Q: The target is the HTH-type transcriptional regulator immR from Blautia, possibly a single domain of it: MGNRLRILRKTRNLTQEVVSSELGISQQTLSRCEIDITTLQIDLLYKIAQYYNVSTDYILGLSDNKWTTEQNILVNQFFLKYQDIFEAFEALDDYDKELIRGLIAQMKKIKNERY

The starting minibinder is: SKRRKRKLLKTVRKAVKEAIEAIEAGNEAFAAVGLFQIYQRINDKDEYNDIVLKLFDVIRVLENKEDNPGTWKKEVLALLEEMLEKVEEKEAAL

This is the structural model for those sequences.
Amino acid sequence: MGNRLRILRKTRNLTQEVVSSELGISQQTLSRCEIDITTLQIDLLYKIAQYYNVSTDYILGLSDNKWTTEQNILVNQFFLKYQDIFEAFEALDDYDKELIRGLIAQMKKIKNERY
Amino acid sequence: SKRRKRKLLKTVRKAVKEAIEAIEAGNEAFAAVGLFQIYQRINDKDEYNDIVLKLFDVIRVLENKEDNPGTWKKEVLALLEEMLEKVEEKEAAL
Repeated sequence: MGNRLRILRKTRNLTQEVVSSELGISQQTLSRCEIDITTLQIDLLYKIAQYYNVSTDYILGLSDNKWTTEQNILVNQFFLKYQDIFEAFEALDDYDKELIRGLIAQMKKIKNERY
Repeated sequence: SKRRKRKLLKTVRKAVKEAIEAIEAGNEAFAAVGLFQIYQRINDKDEYNDIVLKLFDVIRVLENKEDNPGTWKKEVLALLEEMLEKVEEKEAAL
């Protein structure tokens, strides 16, 4: 059974001792939660979500997406708006990319002027 | 590996600086290019979640900039500088 708490800790190369100390709980308490998520109390759930910077739904296994619905909508709608420009830039070679970067740098010296 | 992480963080740092310059130039579209480069490279890597949370904050301010016409640019630049600091902290920890 893939408990997400254990995966989150292991991918950051942290021991149970370090994580439990930073959360203010015993190592035994953390170990039980990593084995069986149903032992997780709500106040600890909030602390863990803040510690790992992921949504509570992700920790509980209710979602495969670590970001909240609001965060996903926000980023997807913003990047969809500019996707064509991103794809065009990524298709440029390094020389042309540096030309565009140089142009943007020059433009920051010029204030937006309305008529 | 440390070498691979160092190369990734250099790429992310360049993208953050690119976004800063684009915002200073008044070019949201090009700022979005830099933000997309950051998100694409690190959103699936849990050790950099704190950087992605700042990226969400930047986008949120940009999407509401018409409600804050006198302050949005300064706020976005401050958030991007915080992102840069977090990248530098990750680099120093390697």

A: However plausible they seem, all structures and binding effects here are computed, not measured.

Q: Would p.Lys14Arg with p.Ala32Ser be expected to raise or lower binding relative to the reference, meaning the best design so far?

A: Neither; predicted binding is about unchanged, so the starting design remains the reference. In binder helix 1, Arg14 gives up the lysine's salt bridge to target Glu98, but also its closeness to the like-charged Arg101, which may offset the loss. In helix 2, Ser32 is small enough to sit against target Phe78 and Tyr82 as alanine does.

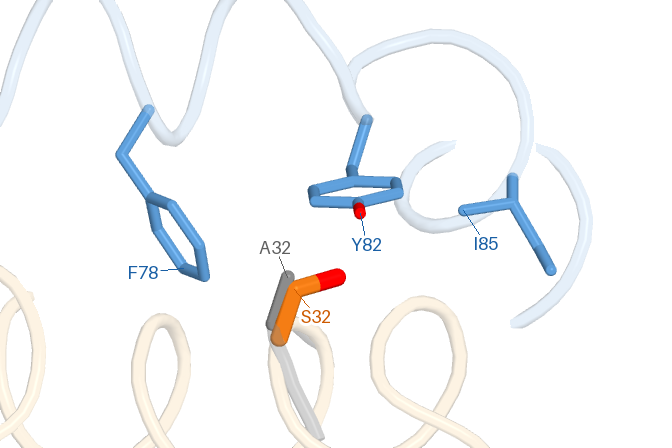
The p.Ala32Ser site with target Phe78, Tyr82 and Ile85, showing the old side chain in gray, the new in orange and target residues in blue. Only one of the repeated predictions is pictured each time, with dashes for its possible hydrogen bonds; some don't hold up in repeat predictions, and the text doesn't count them.

Q: Is the candidate with p.Asp46Arg and p.Phe56Leu worse at binding than the reference?

A: Yes, it is predicted to be worse and is set aside. Binder Phe56, in helix 3, lies against target Trp67, Gln71 and Val75, whereas the smaller leucine reaches only Gln71. In the preceding loop, Arg46 trades a salt bridge to target Lys66 and a backbone hydrogen bond to Arg12 for contact with Ile7. Either the lost packing or the reversed charge could be responsible.

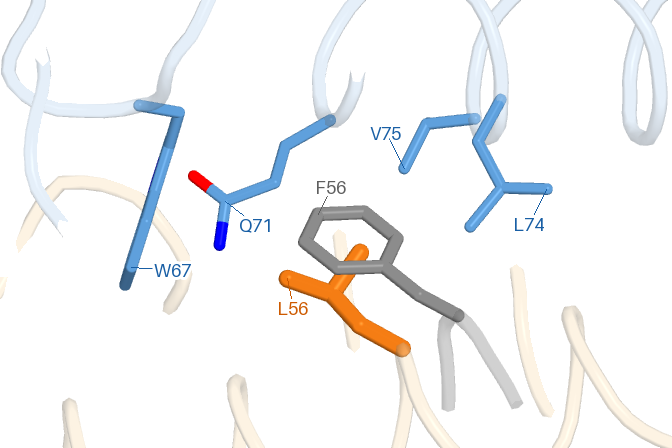
The p.Phe56Leu site with target Trp67, Gln71, Leu74 and Val75.

Q: Could p.Tyr39Ile with p.Asp44Gln give the binder a tighter hold?

A: No, the modelled hold is looser, so neither is kept. Binder Tyr39, in helix 2, covers target Val75 and Phe79; the shorter isoleucine leaves them and meets Trp67. Loop residue Gln44 hydrogen-bonds to target Asn65 and Lys66, where aspartate only grazes Lys66, but binder Asn49 loses its contact with that lysine. The new polar contacts may not repay the lost hydrophobic cover.

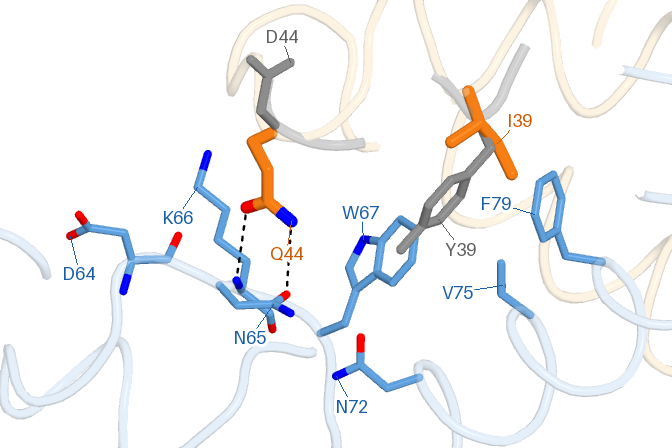
The p.Tyr39Ile and p.Asp44Gln sites with target Asn65, Lys66, Trp67, Val75 and Phe79.

Q: What is the impact of p.Phe30Val with p.Asp44Pro on binding strength?

A: Predicted strength decreases, and the reference stands. The ring of binder Phe30, in helix 2, spans target Phe89, Ile100 and Ile104, while valine retains only Ile104. That probably leaves a hydrophobic patch underfilled. Pro44 makes no lasting target contact, but it could contribute by constraining the binder's loop.

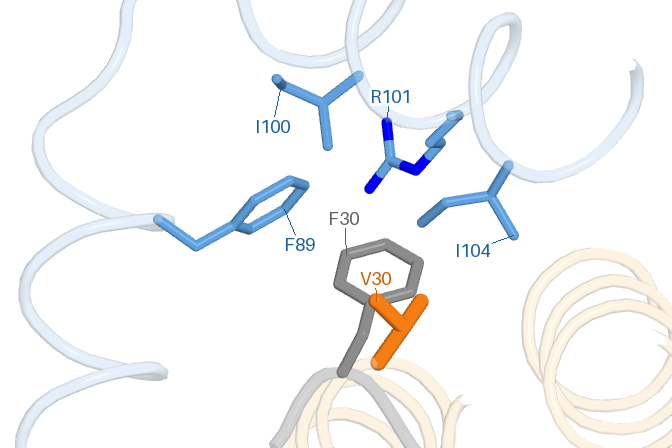
The p.Phe30Val site with target Phe89, Ile100, Arg101 and Ile104.

Q: Claim: the candidate with p.Asp46Met and p.Arg60Met binds better than the reference. Agree or disagree?

A: Disagree; it is predicted to be about equal and is not adopted. Binder Met46 replaces the aspartate's polar links with packing against target Leu8, Tyr58 and Lys66. In helix 3, Met60 loses the arginine's salt bridge to target Glu70 but still rests on Leu74. Either these salt bridges add little or the new packing compensates.

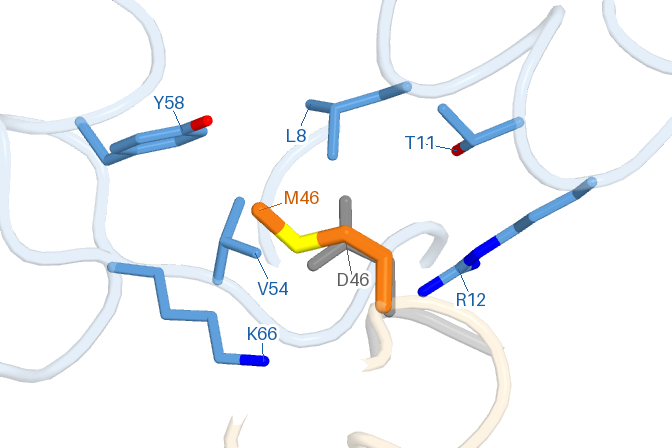
The p.Asp46Met site with target Leu8, Arg12, Tyr58 and Lys66.

Q: Weaker or stronger: the binder with p.Glu21Asp and p.Asp46Asn?

A: Neither, by prediction, so the reference is unchanged. In binder helix 1, Asp21 forms a salt bridge with target Lys108, which the glutamate only brushes. Neutral Asn46 hydrogen-bonds to target Tyr58 and Lys66 in place of the aspartate's links to Arg12 and Lys66. A charge pair gained and another surrendered may roughly cancel.

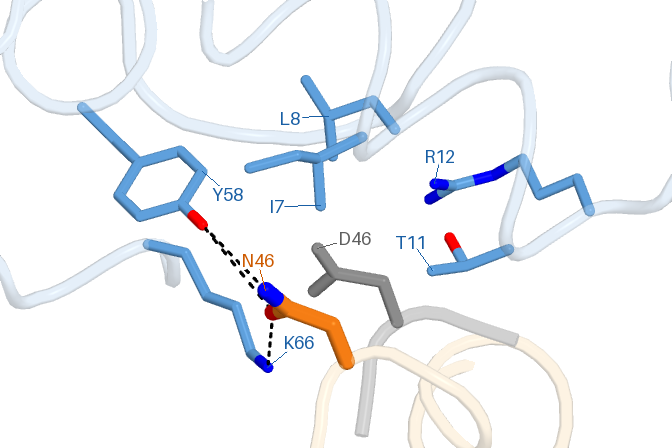
The p.Asp46Asn site with target Arg12, Tyr58 and Lys66.

Q: Would p.Glu28Gln with p.Arg60Ala be expected to raise or lower binding?

A: Most likely neither, and they are not retained. In binder helix 2, Gln28 preserves the glutamate's hydrogen bond to target Tyr82, though not its packing there. Ala60 has no bridge to target Glu70 and hardly reaches Leu74. With both methionine and alanine tolerated, binder Arg60 looks dispensable.

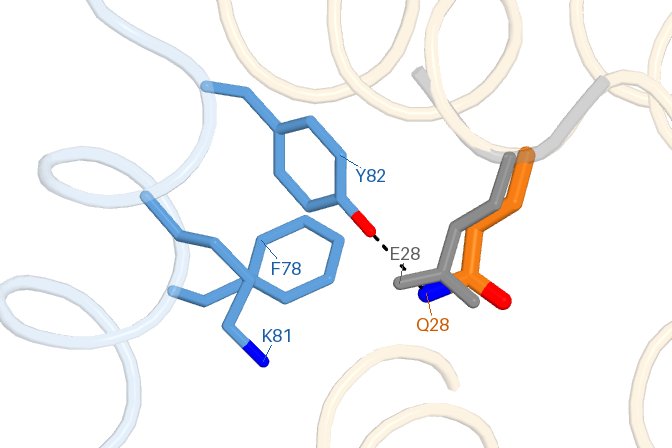
The p.Glu28Gln site with target Phe78, Lys81 and Tyr82.

Q: Is the candidate with p.Glu18Asp and p.Asn49Asp worse at binding than the reference?

A: No, it is predicted to be better and becomes the reference. In binder helix 3, Asp49 exchanges the asparagine's hydrogen bonds to target Tyr52, Asn53 and Lys66 for salt bridges to Arg12 and Lys66, while staying against Trp67. In helix 1, the shorter Asp18 keeps the bridge to target Arg101 and now also packs against it. Binder Glu21 picks up a bridge to Lys108 as well. Both substitutions plausibly suit their positively charged surroundings, but their shares cannot be separated.

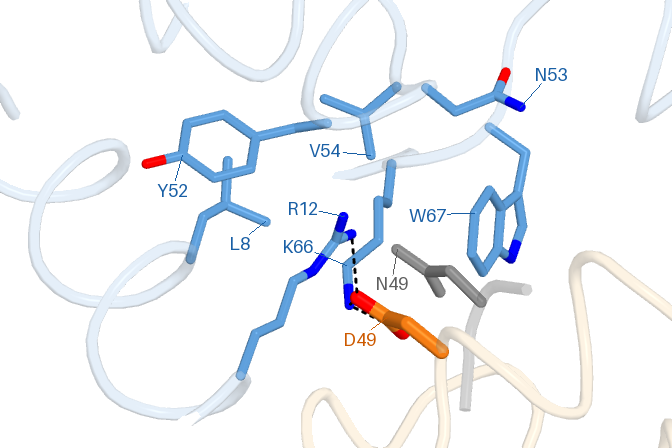
The p.Asn49Asp site with target Arg12, Tyr52, Asn53, Lys66 and Trp67.

Q: Could p.Phe36His with p.Asp46Asn tighten the hold?

A: Yes, the computed hold is tighter, and this candidate is the new reference. In binder helix 2, His36 keeps a flat ring against target Phe79 and Phe86, and binder Ala32 now reaches Phe86 too. Asn46 stays against target Ile7 and Thr11, as the aspartate does in the outgoing reference, but meets Lys66 through a hydrogen bond instead of a salt bridge. Removing a negative charge near binder Asp49 might ease repulsion, though such similar contacts do not really explain the gain.

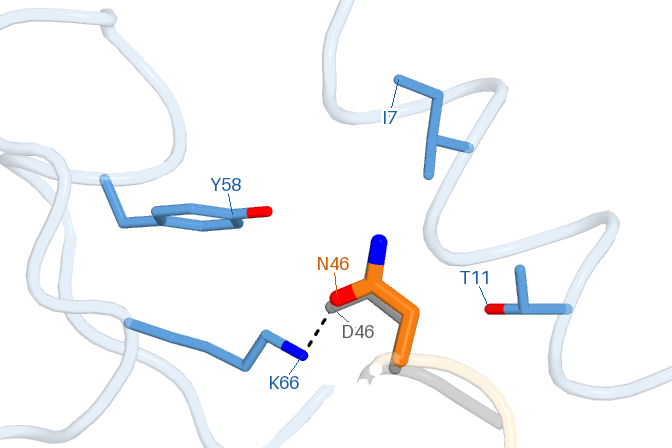
The p.Asp46Asn site with target Ile7, Thr11, Tyr58 and Lys66.

Q: How do p.Glu28Leu and p.Leu53Glu affect binding strength?

A: It decreases in the prediction, and both are dropped. In the current reference, binder Glu28 lies against target Phe78 and Tyr82, hydrogen-bonds to Tyr82 and pairs with Lys81. Leucine cannot make those polar links and only skims Tyr82. In helix 3, Glu53 largely loses the leucine's packing on target Asn53 and Trp67. Each site seems to receive the wrong chemistry: nonpolar where polar groups pair, and charged against an aromatic ring.

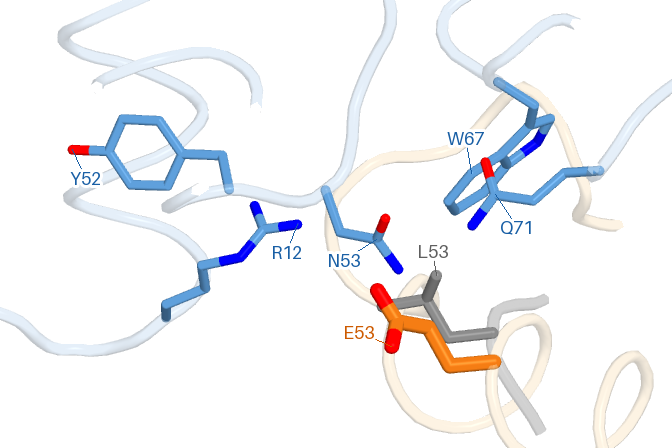
The p.Leu53Glu site with target Arg12, Tyr52, Asn53 and Trp67.

Q: Claim: p.Asp18Gln with p.Ala22Gln makes a better binder. Agree or disagree?

A: Disagree; predicted binding is worse, so the reference holds. Uncharged Gln18 gives up the salt bridge to target Arg101 and scarcely contacts it. Gln22, also in binder helix 1, only grazes target Ile104, just as alanine does. Binder Lys14, Ala25 and Asn27 lose packing too, suggesting that this helix sits less snugly.

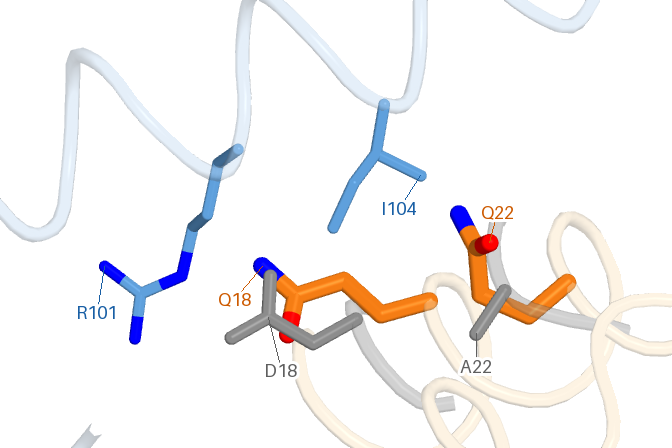
The p.Asp18Gln and p.Ala22Gln sites with target Arg101 and Ile104.

Q: Weaker or stronger: the binder with p.Glu21Asp and p.Leu53Phe?

A: Neither; it is modelled as comparable and is not carried forward. Binder Asp21 bridges to target Lys108 as the glutamate now does, and Phe53 takes over the leucine's contacts with target Asn53 and Trp67. Each substitution preserves the chemical character of its site, which probably explains the tolerance.

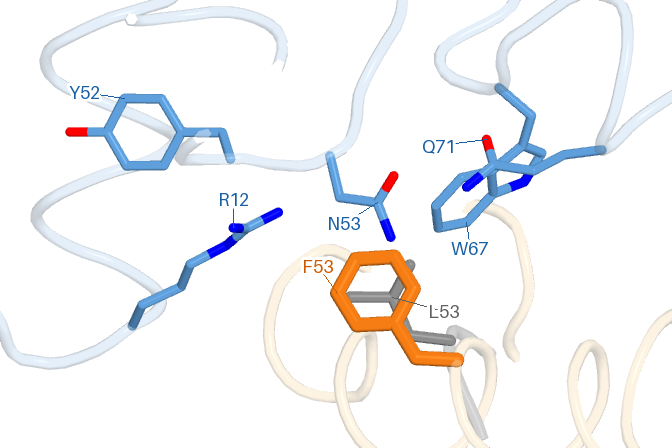
The p.Leu53Phe site with target Tyr52, Asn53 and Trp67.

Q: Would p.Ala22Glu with p.Glu63Lys be expected to raise or lower binding?

A: Lower it, most likely, so neither is kept. Binder Glu22 gains a salt bridge to target Arg101, but Lys14 and Asp18 stop packing on that arginine, and Lys14 loses its bridge to target Glu98. In helix 3, Lys63 swaps the glutamate's contacts with target Phe78 and Lys81 for a hydrogen bond to Gln77. Disruption around Arg101, a positive charge near Lys81, or both could be the cause.

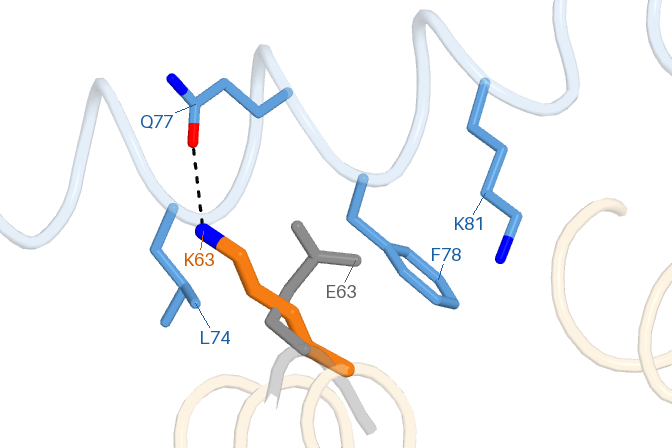
The p.Glu63Lys site with target Gln77, Phe78 and Lys81.

Q: Is the candidate with p.Leu53Phe and p.Glu63Met worse at binding than the reference?

A: No, they are predicted to be comparable, and the reference stays. Binder Phe53 again covers target Asn53 and Trp67, this time reaching Arg12 too. Met63 forgoes the salt bridge to target Lys81 but, unlike lysine, remains against Phe78. That packing may matter more than the charge pair.

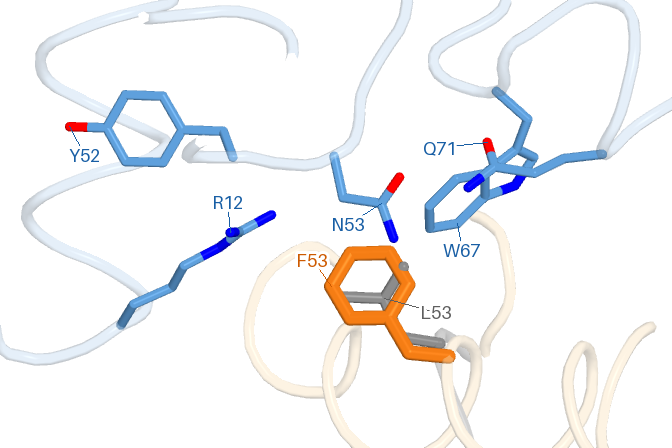
The p.Leu53Phe site with target Arg12, Asn53 and Trp67.

Q: Could p.Lys14Arg with p.Val16Thr give a tighter hold?

A: No, the predicted hold stays similar, and the pair is not adopted. Here binder Arg14 reproduces the lysine's bridge to target Glu98 and its contact with Arg101. Position 16, also in helix 1, has no persistent target contact as valine or threonine, so the interface hardly changes.

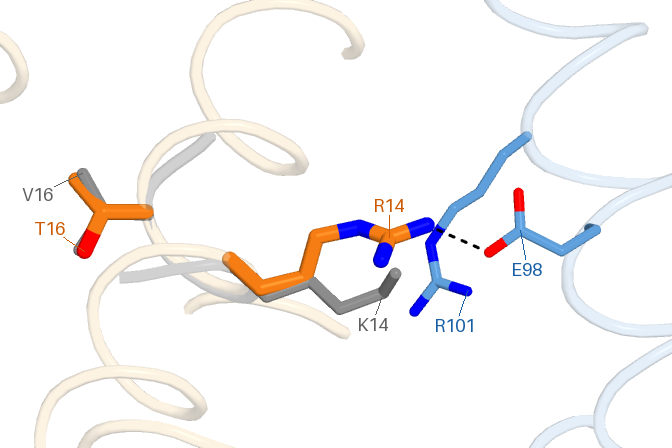
The p.Lys14Arg and p.Val16Thr sites with target Glu98 and Arg101.

Q: What is the impact of p.Lys14Arg with p.Glu63Met on binding strength?

A: Computed strength is essentially unaffected, leaving the reference in place. Binder Arg14 again keeps the lysine's contacts with target Glu98 and Arg101. Met63 stays on target Phe78 without the bridge to Lys81, and binder Ile59 slips off target Val75. The result supports the inference that position 63 can do without a negative charge.

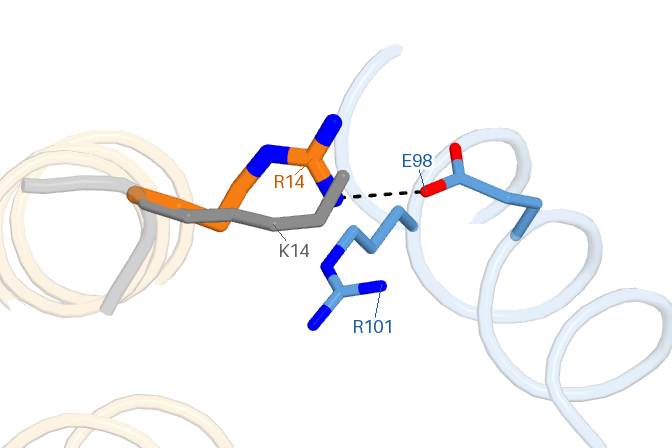
The p.Lys14Arg site with target Glu98 and Arg101.

Q: Which design is best overall?

A: The one carrying p.Glu18Asp, p.Phe36His, p.Asp46Asn and p.Asn49Asp. It is predicted to bind far better than the starting design, with a confidently modelled interface. Its sequence is: SKRRKRKLLKTVRKAVKDAIEAIEAGNEAFAAVGLHQIYQRINDKNEYDDIVLKLFDVIRVLENKEDNPGTWKKEVLALLEEMLEKVEEKEAAL

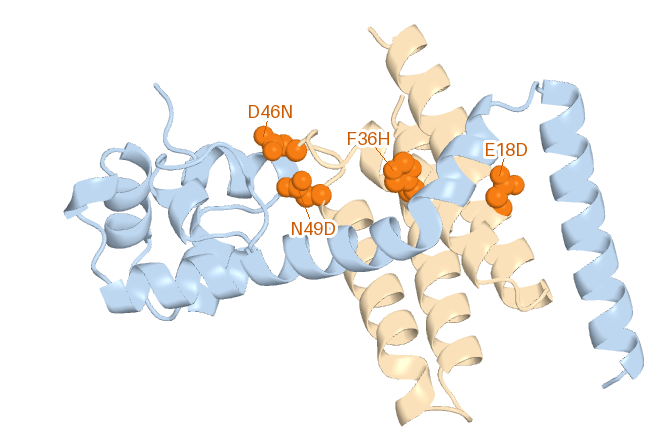
The whole final complex, with the target pale blue, the binder pale orange and the side chains that differ from the start as orange spheres.

Q: What does this target want from a binder?

A: The predictions favor broad hydrophobic cover bordered by well-placed acids, although paired substitutions leave each position's role an inference. Large rings suit binder position 30 against target Phe89, Ile100 and Ile104, position 39 against Val75 and Phe79, and position 56 against Trp67, Gln71 and Val75. Histidine fits at 36, beside target Phe79 and Phe86, and leucine or phenylalanine at 53, beside Trp67. Binder Val33, Leu35, Ile59 and Leu62 add to the modelled core but are never varied.

Among polar sites, the predictions favor aspartate at binder position 18 for target Arg101, aspartate at 49 for Arg12 and Lys66, asparagine at 46 alongside it, and a hydrogen-bonding side chain at 28 for Tyr82. Binder position 14 accepts lysine or arginine, 21 either acid, and 63 glutamate or methionine, while 60 is permissive.

The changes to avoid, each seen in a pair with weaker predicted binding, are shrinking the rings at binder positions 30, 39 or 56, removing the acid at 18, enlarging Ala22, and placing leucine at 28, glutamate at 53, glutamine or proline at 44, or a positive charge at 46 or 63.